# An antibody Fv against the 10 kDa chaperonin, mutant by mutant

The surface that this antibody covered on the 10 kDa chaperonin was made of β-strands and their adjoining loops. It offered isoleucine side chains to pack against, backbone groups available for hydrogen bonds, an aspartate, and a lysine-rich stretch near the C-terminus. Nothing was measured: all structures and effects on binding were computed predictions.

Target sequence: MNIEPIGERVLITPIIQQSKTAGGIYIPSSAKEERNEGIVAAIGTGNNNTALPINIGDHIIYADCKIEEFTYSNQNYIMLNFKDVIAKITKKT

Starting Fv: VH: EVKLLESGPGLVAPSESLSITCTISGFSLTQDGVSWIRQPPGKGLEWLGVISPDGETEFNSLFKSRLSITRDNSKSQVFLEMDSLQTDDTAMYYCAKGGSTGSILYWGQGTSVTVSS VL: EIVMTQSPKFMSTSIGDRVNITCKATQNVEDYVTWYQQKPGQSPQALIFLANIRFTGVPARFTGSGSGTDFTLTINNVKSEDLADYFCLQSEDEEYTFGSGTKLEIK

Predicted complex (target, then binder):
Amino acid sequence: MNIEPIGERVLITPIIQQSKTAGGIYIPSSAKEERNEGIVAAIGTGNNNTALPINIGDHIIYADCKIEEFTYSNQNYIMLNFKDVIAKITKKT
Amino acid sequence: EVKLLESGPGLVAPSESLSITCTISGFSLTQDGVSWIRQPPGKGLEWLGVISPDGETEFNSLFKSRLSITRDNSKSQVFLEMDSLQTDDTAMYYCAKGGSTGSILYWGQGTSVTVSS
Amino acid sequence: EIVMTQSPKFMSTSIGDRVNITCKATQNVEDYVTWYQQKPGQSPQALIFLANIRFTGVPARFTGSGSGTDFTLTINNVKSEDLADYFCLQSEDEEYTFGSGTKLEIK
Repeated sequence: MNIEPIGERVLITPIIQQSKTAGGIYIPSSAKEERNEGIVAAIGTGNNNTALPINIGDHIIYADCKIEEFTYSNQNYIMLNFKDVIAKITKKT
Repeated sequence: EVKLLESGPGLVAPSESLSITCTISGFSLTQDGVSWIRQPPGKGLEWLGVISPDGETEFNSLFKSRLSITRDNSKSQVFLEMDSLQTDDTAMYYCAKGGSTGSILYWGQGTSVTVSS
Repeated sequence: EIVMTQSPKFMSTSIGDRVNITCKATQNVEDYVTWYQQKPGQSPQALIFLANIRFTGVPARFTGSGSGTDFTLTINNVKSEDLADYFCLQSEDEEYTFGSGTKLEIK
């Protein structure tokens, strides 16, 4: 299976936040703080052969924007436009 | 398109030094790190070390005293140096690209190094 | 150093079977585990990263699971092209470590 974004679209695997505190107490859904973060799963071809400046596997933050959610091959995805990607989060090594 | 290509000497005499060049394209060495990995014939994979986007290095503690990793950002090249080679250093040597999470997702094709008299 | 104990070392299976390969870390590595497939004569290729995310082009029959110390690569509906060595890697620590590998043969 390959989902190939068209143009400047980016396919993201969302990061699912834990619904419990460290002590095992469930946090109600209404108290969840959604962080707009995900892992790049696929990248569009860009515009006019200009490659998008991110790579598959990157951990990114995206803006509050209209997103397209779906499930394919038992994995949840978000499709968004690169213009709504704000930043890349780097694990310090 | 991310690509990495290793270039090394092929044959090295015992006690001599190894120099391998990794030439990269499709990403910047100031944005993503490059790791070195080796695989002795018929054996598993051994992580050797990494040069991070900021130029800092980390090494496998078993090899640290013999390893150096440097780079030339303007030439898109990373260099592995290894001293005092012995026959058990015979292996396929790979460079590979990390990402923002540290996951290694892109590998070069490898270059074979044989240590023999 | 974090040791990744991979099992089994060797597995022989039939087309259509379900295969599980495990890696156990000596310390919590969160989800920083990547699984690789290495076909004969080739360099390793990423299958699964961050424990459960499929890399581009990887068939859906490959899935990853686990977190913390126990990780599993599952191959559903094994095909003849799945003949390969499989490795895990932890990348949580500054010193990365591979599992010792699993050789998968197809009957």

Residues are numbered sequentially along each chain, not by an antibody scheme, and binder residues are marked heavy or light.

In the starting model, heavy S100 in CDR-H3 lay against target D58 and K88 and formed hydrogen bonds involving backbone groups, while heavy T101 rested on target H59. Light F49, L50 and I53 gathered around target I39, and light F55 and T56 met target I56. Light Y32, S91 and E92 engaged target K91. Each mutant was built on the running best, which at first was this starting design.

## 1. Light Y32F

The predicted affinity of the light Y32F mutant, set against the starting design, came out about even. This CDR-L1 ring leaned on target K91 with or without its hydroxyl. An aromatic face can lie along the hydrocarbon part of a lysine, so the hydroxyl probably added little. The mutation was not kept.

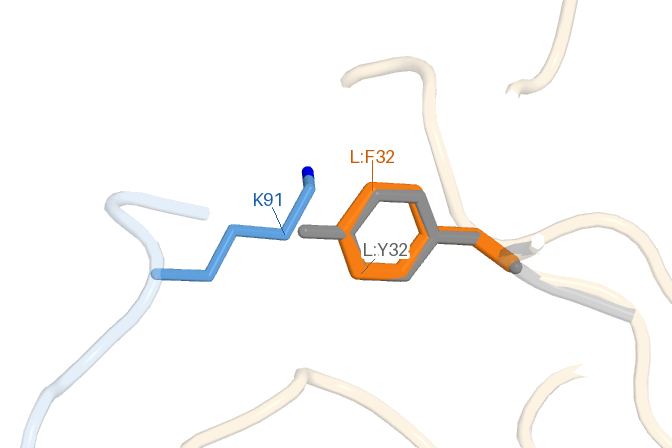
Light Y32F is shown beside target K91, with the old side chain gray, the new one orange and the target blue. Throughout, dashed lines are the polar contacts of just the one model drawn; the discussion ignores those that don't recur across predictions.

## 2. Heavy D54S

Given heavy D54S, the Fv was expected to bind the target much as before. At this CDR-H2 position, neither aspartate nor serine held a lasting contact with the target, so removing the charge apparently cost little in this background. The aspartate stayed.

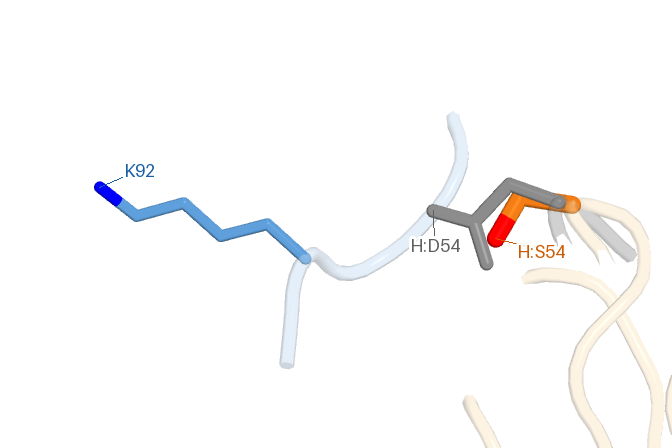
Heavy D54S is shown with target K92.

## 3. Light S91V

With light S91V engineered in, the Fv was predicted to be an essentially unchanged partner. This CDR-L3 residue hydrogen-bonded to target K91 through its own backbone, and valine did the same. Such a bond can survive a side-chain swap as long as the loop keeps its shape. The starting design remained the running best.

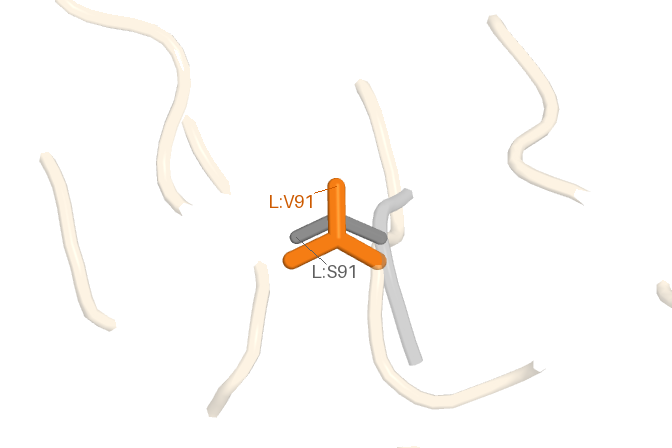
Light S91V is shown with no target residue near enough to be drawn.

## 4. Light F55L

The computed affinity of the light F55L mutant came out ahead of the running best. The phenylalanine in CDR-L2 had packed against target I56, whereas leucine only grazed it. New contacts appeared elsewhere, however. Heavy L105 settled against target I56, heavy T101 hydrogen-bonded to the backbone of target G57, and the backbone of light R54 bonded to target Q75.

A plausible reading is that removing the bulky ring let both chains seat more closely. A residue can therefore lose contact while the interface as a whole gains. Light F55L was carried forward.

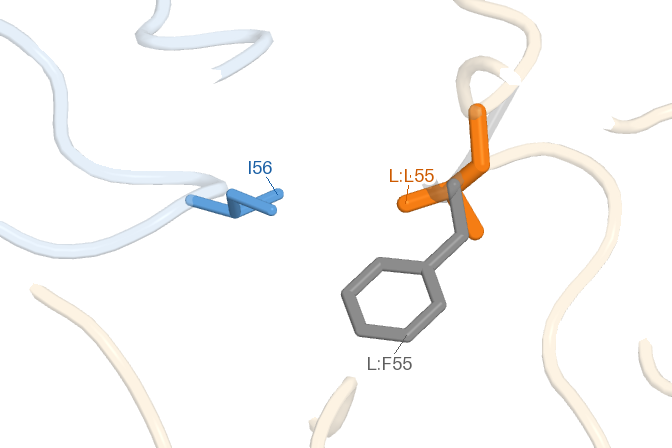
Light F55L is shown with target I56.

## 5. Heavy D32N/light S91T

Given heavy D32N/light S91T, the Fv was predicted to bind the target worse. Heavy D32 in CDR-H1 had sat near the like charge of target D58, and the neutral asparagine merely brushed target N55. Light T91 preserved the backbone hydrogen bond to target K91.

Relieving a repulsion would ordinarily be expected to help, so the contacts did not explain the loss. The earlier tolerance of valine at light 91 cast some suspicion on heavy D32N, but neither mutation was tried alone. Both were dropped.

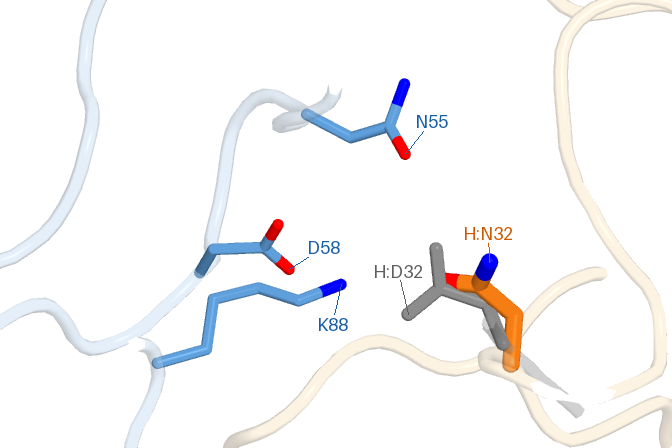
Heavy D32N is shown with target N55, D58 and K88.

## 6. Light Y32H/L50W

With light Y32H/L50W built in, the Fv was modelled as a looser partner. Light Y32 had rested on target K91 and light L50 on target I39, but the mutant could not be placed reliably on the target, leaving its contacts unknown.

Tryptophan may have been too large for the cluster around target I39, or the smaller, more polar histidine may have suited the lysine poorly. The two effects could not be separated, and neither mutation was kept.

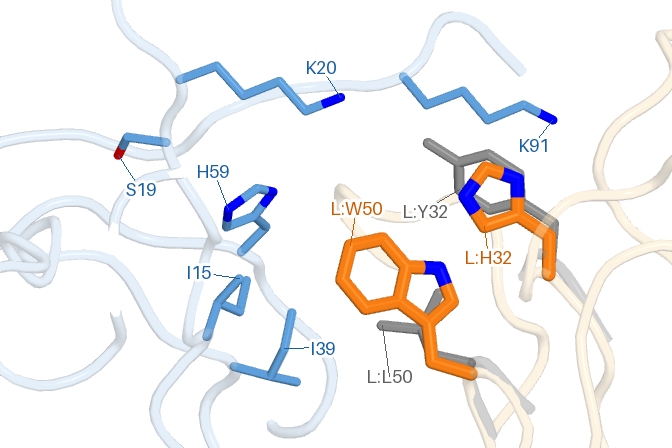
Light Y32H/L50W is shown with target I15, S19, K20, I39, H59 and K91.

## 7. Light T56I

Set against the running best, the light T56I mutant came out ahead in predicted affinity. By this stage the threonine in CDR-L2 lay against target Y77. Isoleucine kept that contact and also reached target N2, L11 and A41. Exchanging a hydroxyl for more hydrocarbon, while retaining the β-branch, probably suited this largely nonpolar patch.

The gain evidently outweighed some losses: light I53 left target T13, and light G57 gave up its backbone hydrogen bonds to target M1 and N2. The running best now carried light F55L/T56I.

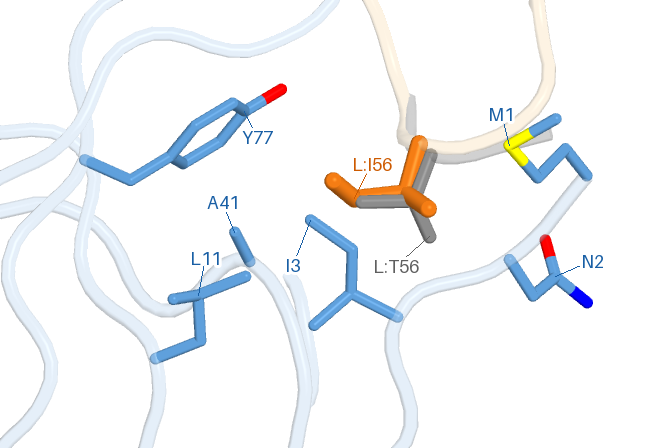
Light T56I is shown with target M1, N2, I3, L11, A41 and Y77.

## 8. Heavy T101S

Given heavy T101S, the Fv was expected to bind less well. Serine maintained the hydrogen bond from this CDR-H3 position to the backbone of target G57, but lost the packing against target H59. Threonine and serine differ only by a methyl group, which suggests that this small nonpolar contact mattered. Threonine was retained.

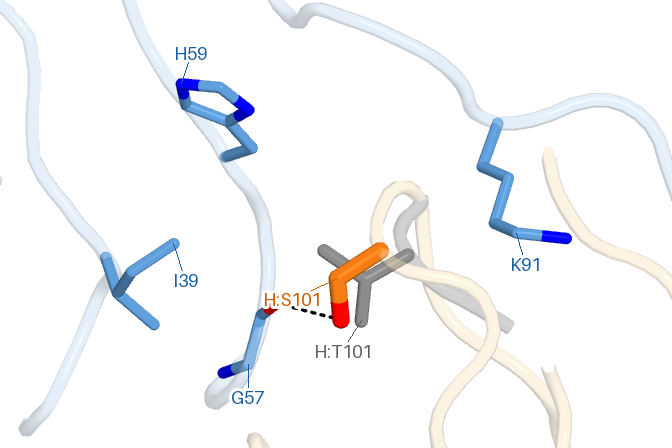
Heavy T101S is shown with target I39, G57, H59 and K91.

## 9. Heavy S52W/T101S

With heavy S52W/T101S introduced, the Fv was predicted to be a looser partner. Heavy 52 in CDR-H2 made no persistent target contact as serine or as tryptophan. Heavy S101 again bonded to the backbone of target G57 without packing against target H59.

Heavy T101S had been unfavorable alone and could account for this result, which therefore said little about the tryptophan. The running best did not change.

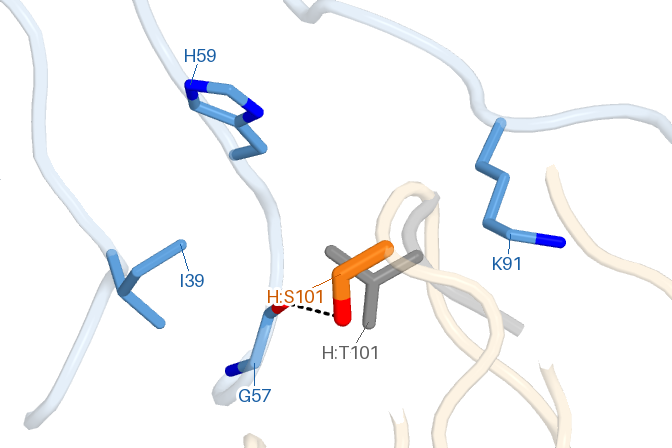
Heavy T101S is shown among target I39, G57, H59 and K91.

## 10. Light E94A

The modelled affinity of the light E94A mutant came out roughly level with the running best. Both glutamate and alanine at this CDR-L3 position only skimmed target T93, so there was probably little to lose by trimming the side chain. The mutation was not adopted.

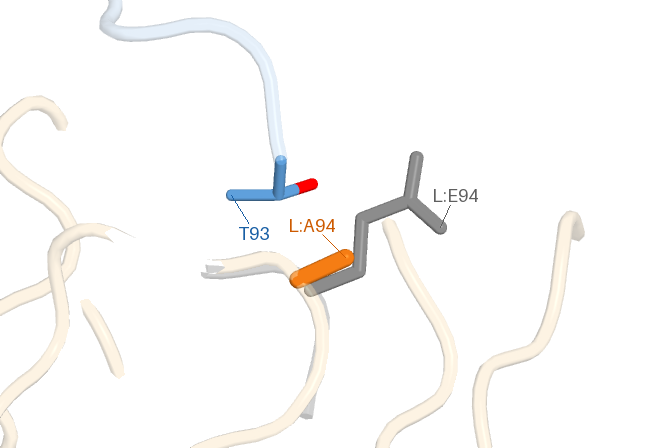
Light E94A is shown with target T93.

## 11. Heavy S100D/Y106W

Given heavy S100D/Y106W, the Fv was predicted to bind far worse. Heavy S100 had nestled against target D58 and K88, hydrogen-bonded to the backbone of target H59 and I89, and used its own backbone to bond with target D58 and the main chain of target K91. Heavy Y106, also in CDR-H3, had lain against target I56. The mutant gave no trustworthy bound structure.

Aspartate would bring a negative charge beside target D58 and, unlike serine, has no hydroxyl to donate a hydrogen bond. That is a likely cause, although crowding by the tryptophan could not be excluded. Both mutations were discarded.

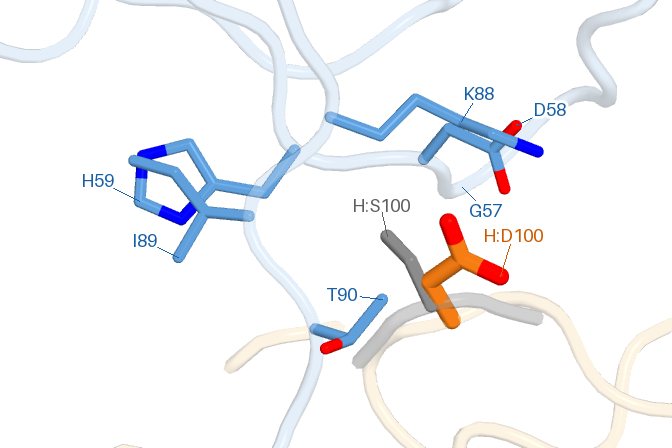
Heavy S100D is shown with target G57, D58, H59, K88, I89 and T90.

## 12. Heavy T101Y

With heavy T101Y engineered in, the Fv was computed to be a far looser partner. Threonine had combined a hydrogen bond to the backbone of target G57 with packing against target H59, whereas the tyrosine mutant had no dependable placement. Tyrosine carries its hydroxyl at the far end of a rigid ring, which probably could neither fit here nor reproduce the bond. Threonine stayed.

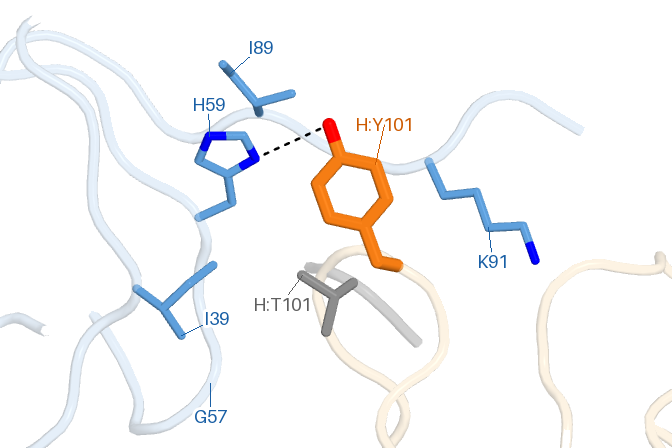
Heavy T101Y is shown with target I39, G57, H59, I89 and K91.

## 13. Heavy K97Y

The predicted affinity of the heavy K97Y mutant, set against the running best, came out about even. The lysine at the base of CDR-H3 had rested on target N55. Tyrosine did so too, and it also packed against target I56 and hydrogen-bonded to its backbone. Elsewhere, target K88 gained a hydrogen bond with the backbone of heavy Q31 and a salt bridge with heavy D32, and light I53 returned to target T13.

These added contacts did not explain the flat result, though the cost of stripping water from polar groups may have offset them. The mutation was not kept.

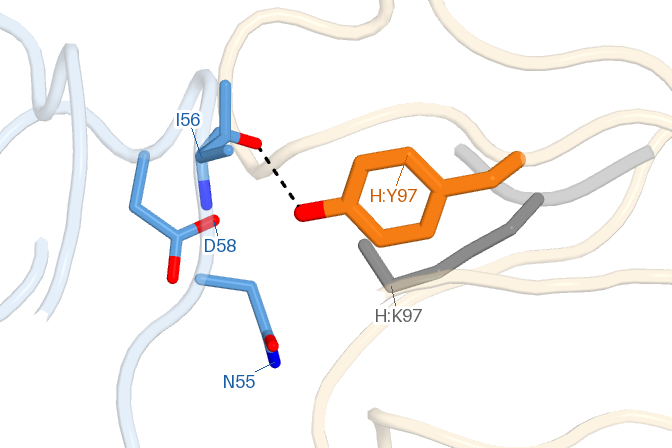
Heavy K97Y is shown with target N55, I56 and D58.

## 14. Heavy S52W/G99A

Given heavy S52W/G99A, the Fv was expected to bind the target better. Heavy G99 in CDR-H3 had made only glancing contact with target D58, whereas alanine packed against target G57. Light I56 also picked up target I3. Heavy 52 had no stable target contact before or after.

A target glycine leaves room for a methyl group to approach the backbone, and alanine may also have stiffened the antibody loop. The contacts thus pointed toward heavy G99A, but it was never tried alone, so the credit belonged to the pair. Both mutations entered the running best.

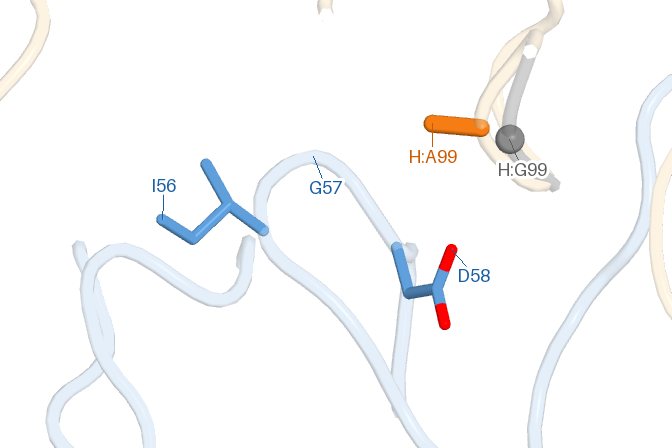
Heavy G99A is shown with target I56, G57 and D58.

## 15. Heavy T101Y

With heavy T101Y placed in the new running best, the Fv was predicted to be a much looser partner. The threonine had still bonded to the backbone of target G57 and rested on target H59, and once more no reliable complex emerged with tyrosine. The same result in a second background strengthened the inference that this site lacked room for a ring. The mutation was rejected.

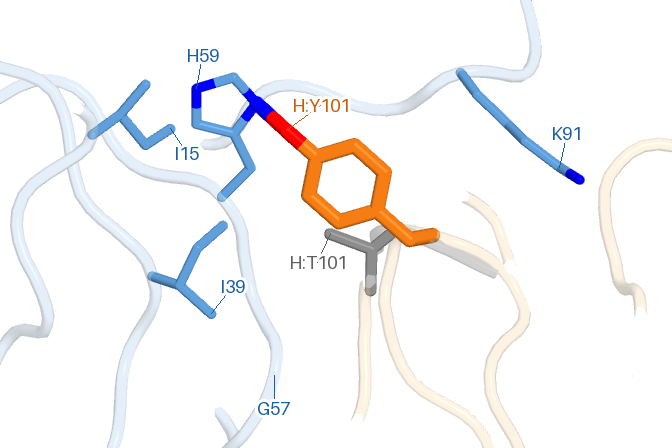
Heavy T101Y is shown with target I15, I39, G57, H59 and K91.

## The final design and what the target wants

The best design overall was mutant 14, carrying light F55L/T56I and heavy S52W/G99A. It was predicted to bind far better than the starting Fv, although its interface was modelled with only moderate confidence.

Final Fv: VH: EVKLLESGPGLVAPSESLSITCTISGFSLTQDGVSWIRQPPGKGLEWLGVIWPDGETEFNSLFKSRLSITRDNSKSQVFLEMDSLQTDDTAMYYCAKGASTGSILYWGQGTSVTVSS VL: EIVMTQSPKFMSTSIGDRVNITCKATQNVEDYVTWYQQKPGQSPQALIFLANIRLIGVPARFTGSGSGTDFTLTINNVKSEDLADYFCLQSEDEEYTFGSGTKLEIK

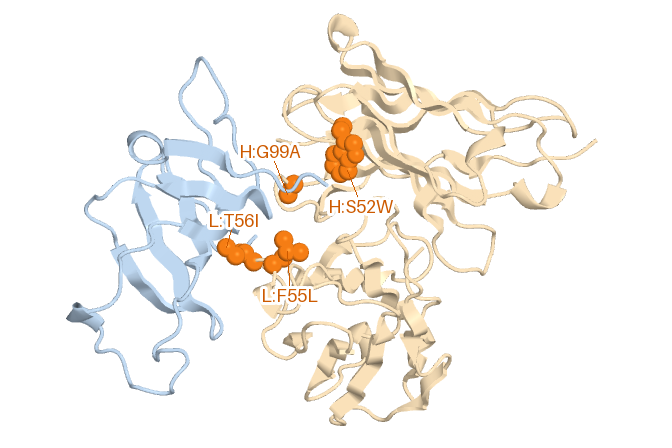
The whole final complex is shown with the target pale blue, the binder pale orange and the side chains that differ from the start as orange spheres.

The predictions favored small side chains where CDR-H3 met target G57 to H59 and K88 to K91. These were serine at heavy 100 for its hydrogen bonds, threonine at heavy 101 for both hydroxyl and methyl, and alanine at heavy 99, tested only alongside heavy W52. On the light chain, they favored leucine over phenylalanine at 55 and isoleucine at 56, which faced target N2, I3, A41 and Y77.

The final model also kept nonpolar light F49, L50 and I53 around target I39, with heavy L105 on target I56. Target K91 was held by an aromatic ring at light 32 and the backbone of light 91 and 92. Heavy D54 formed a salt bridge with target K92, whose value was not tested in this background.

The predictions argued against shrinking heavy T101 to serine and strongly against enlarging it to tyrosine. On the evidence of paired mutations only, they also advised caution with a negative charge at heavy 100, tryptophan at heavy 106 or light 50, histidine at light 32, and heavy D32N with light S91T. Overall, they favored a compact, hydrogen-bonding CDR-H3 beside medium-sized aliphatic side chains in CDR-L2.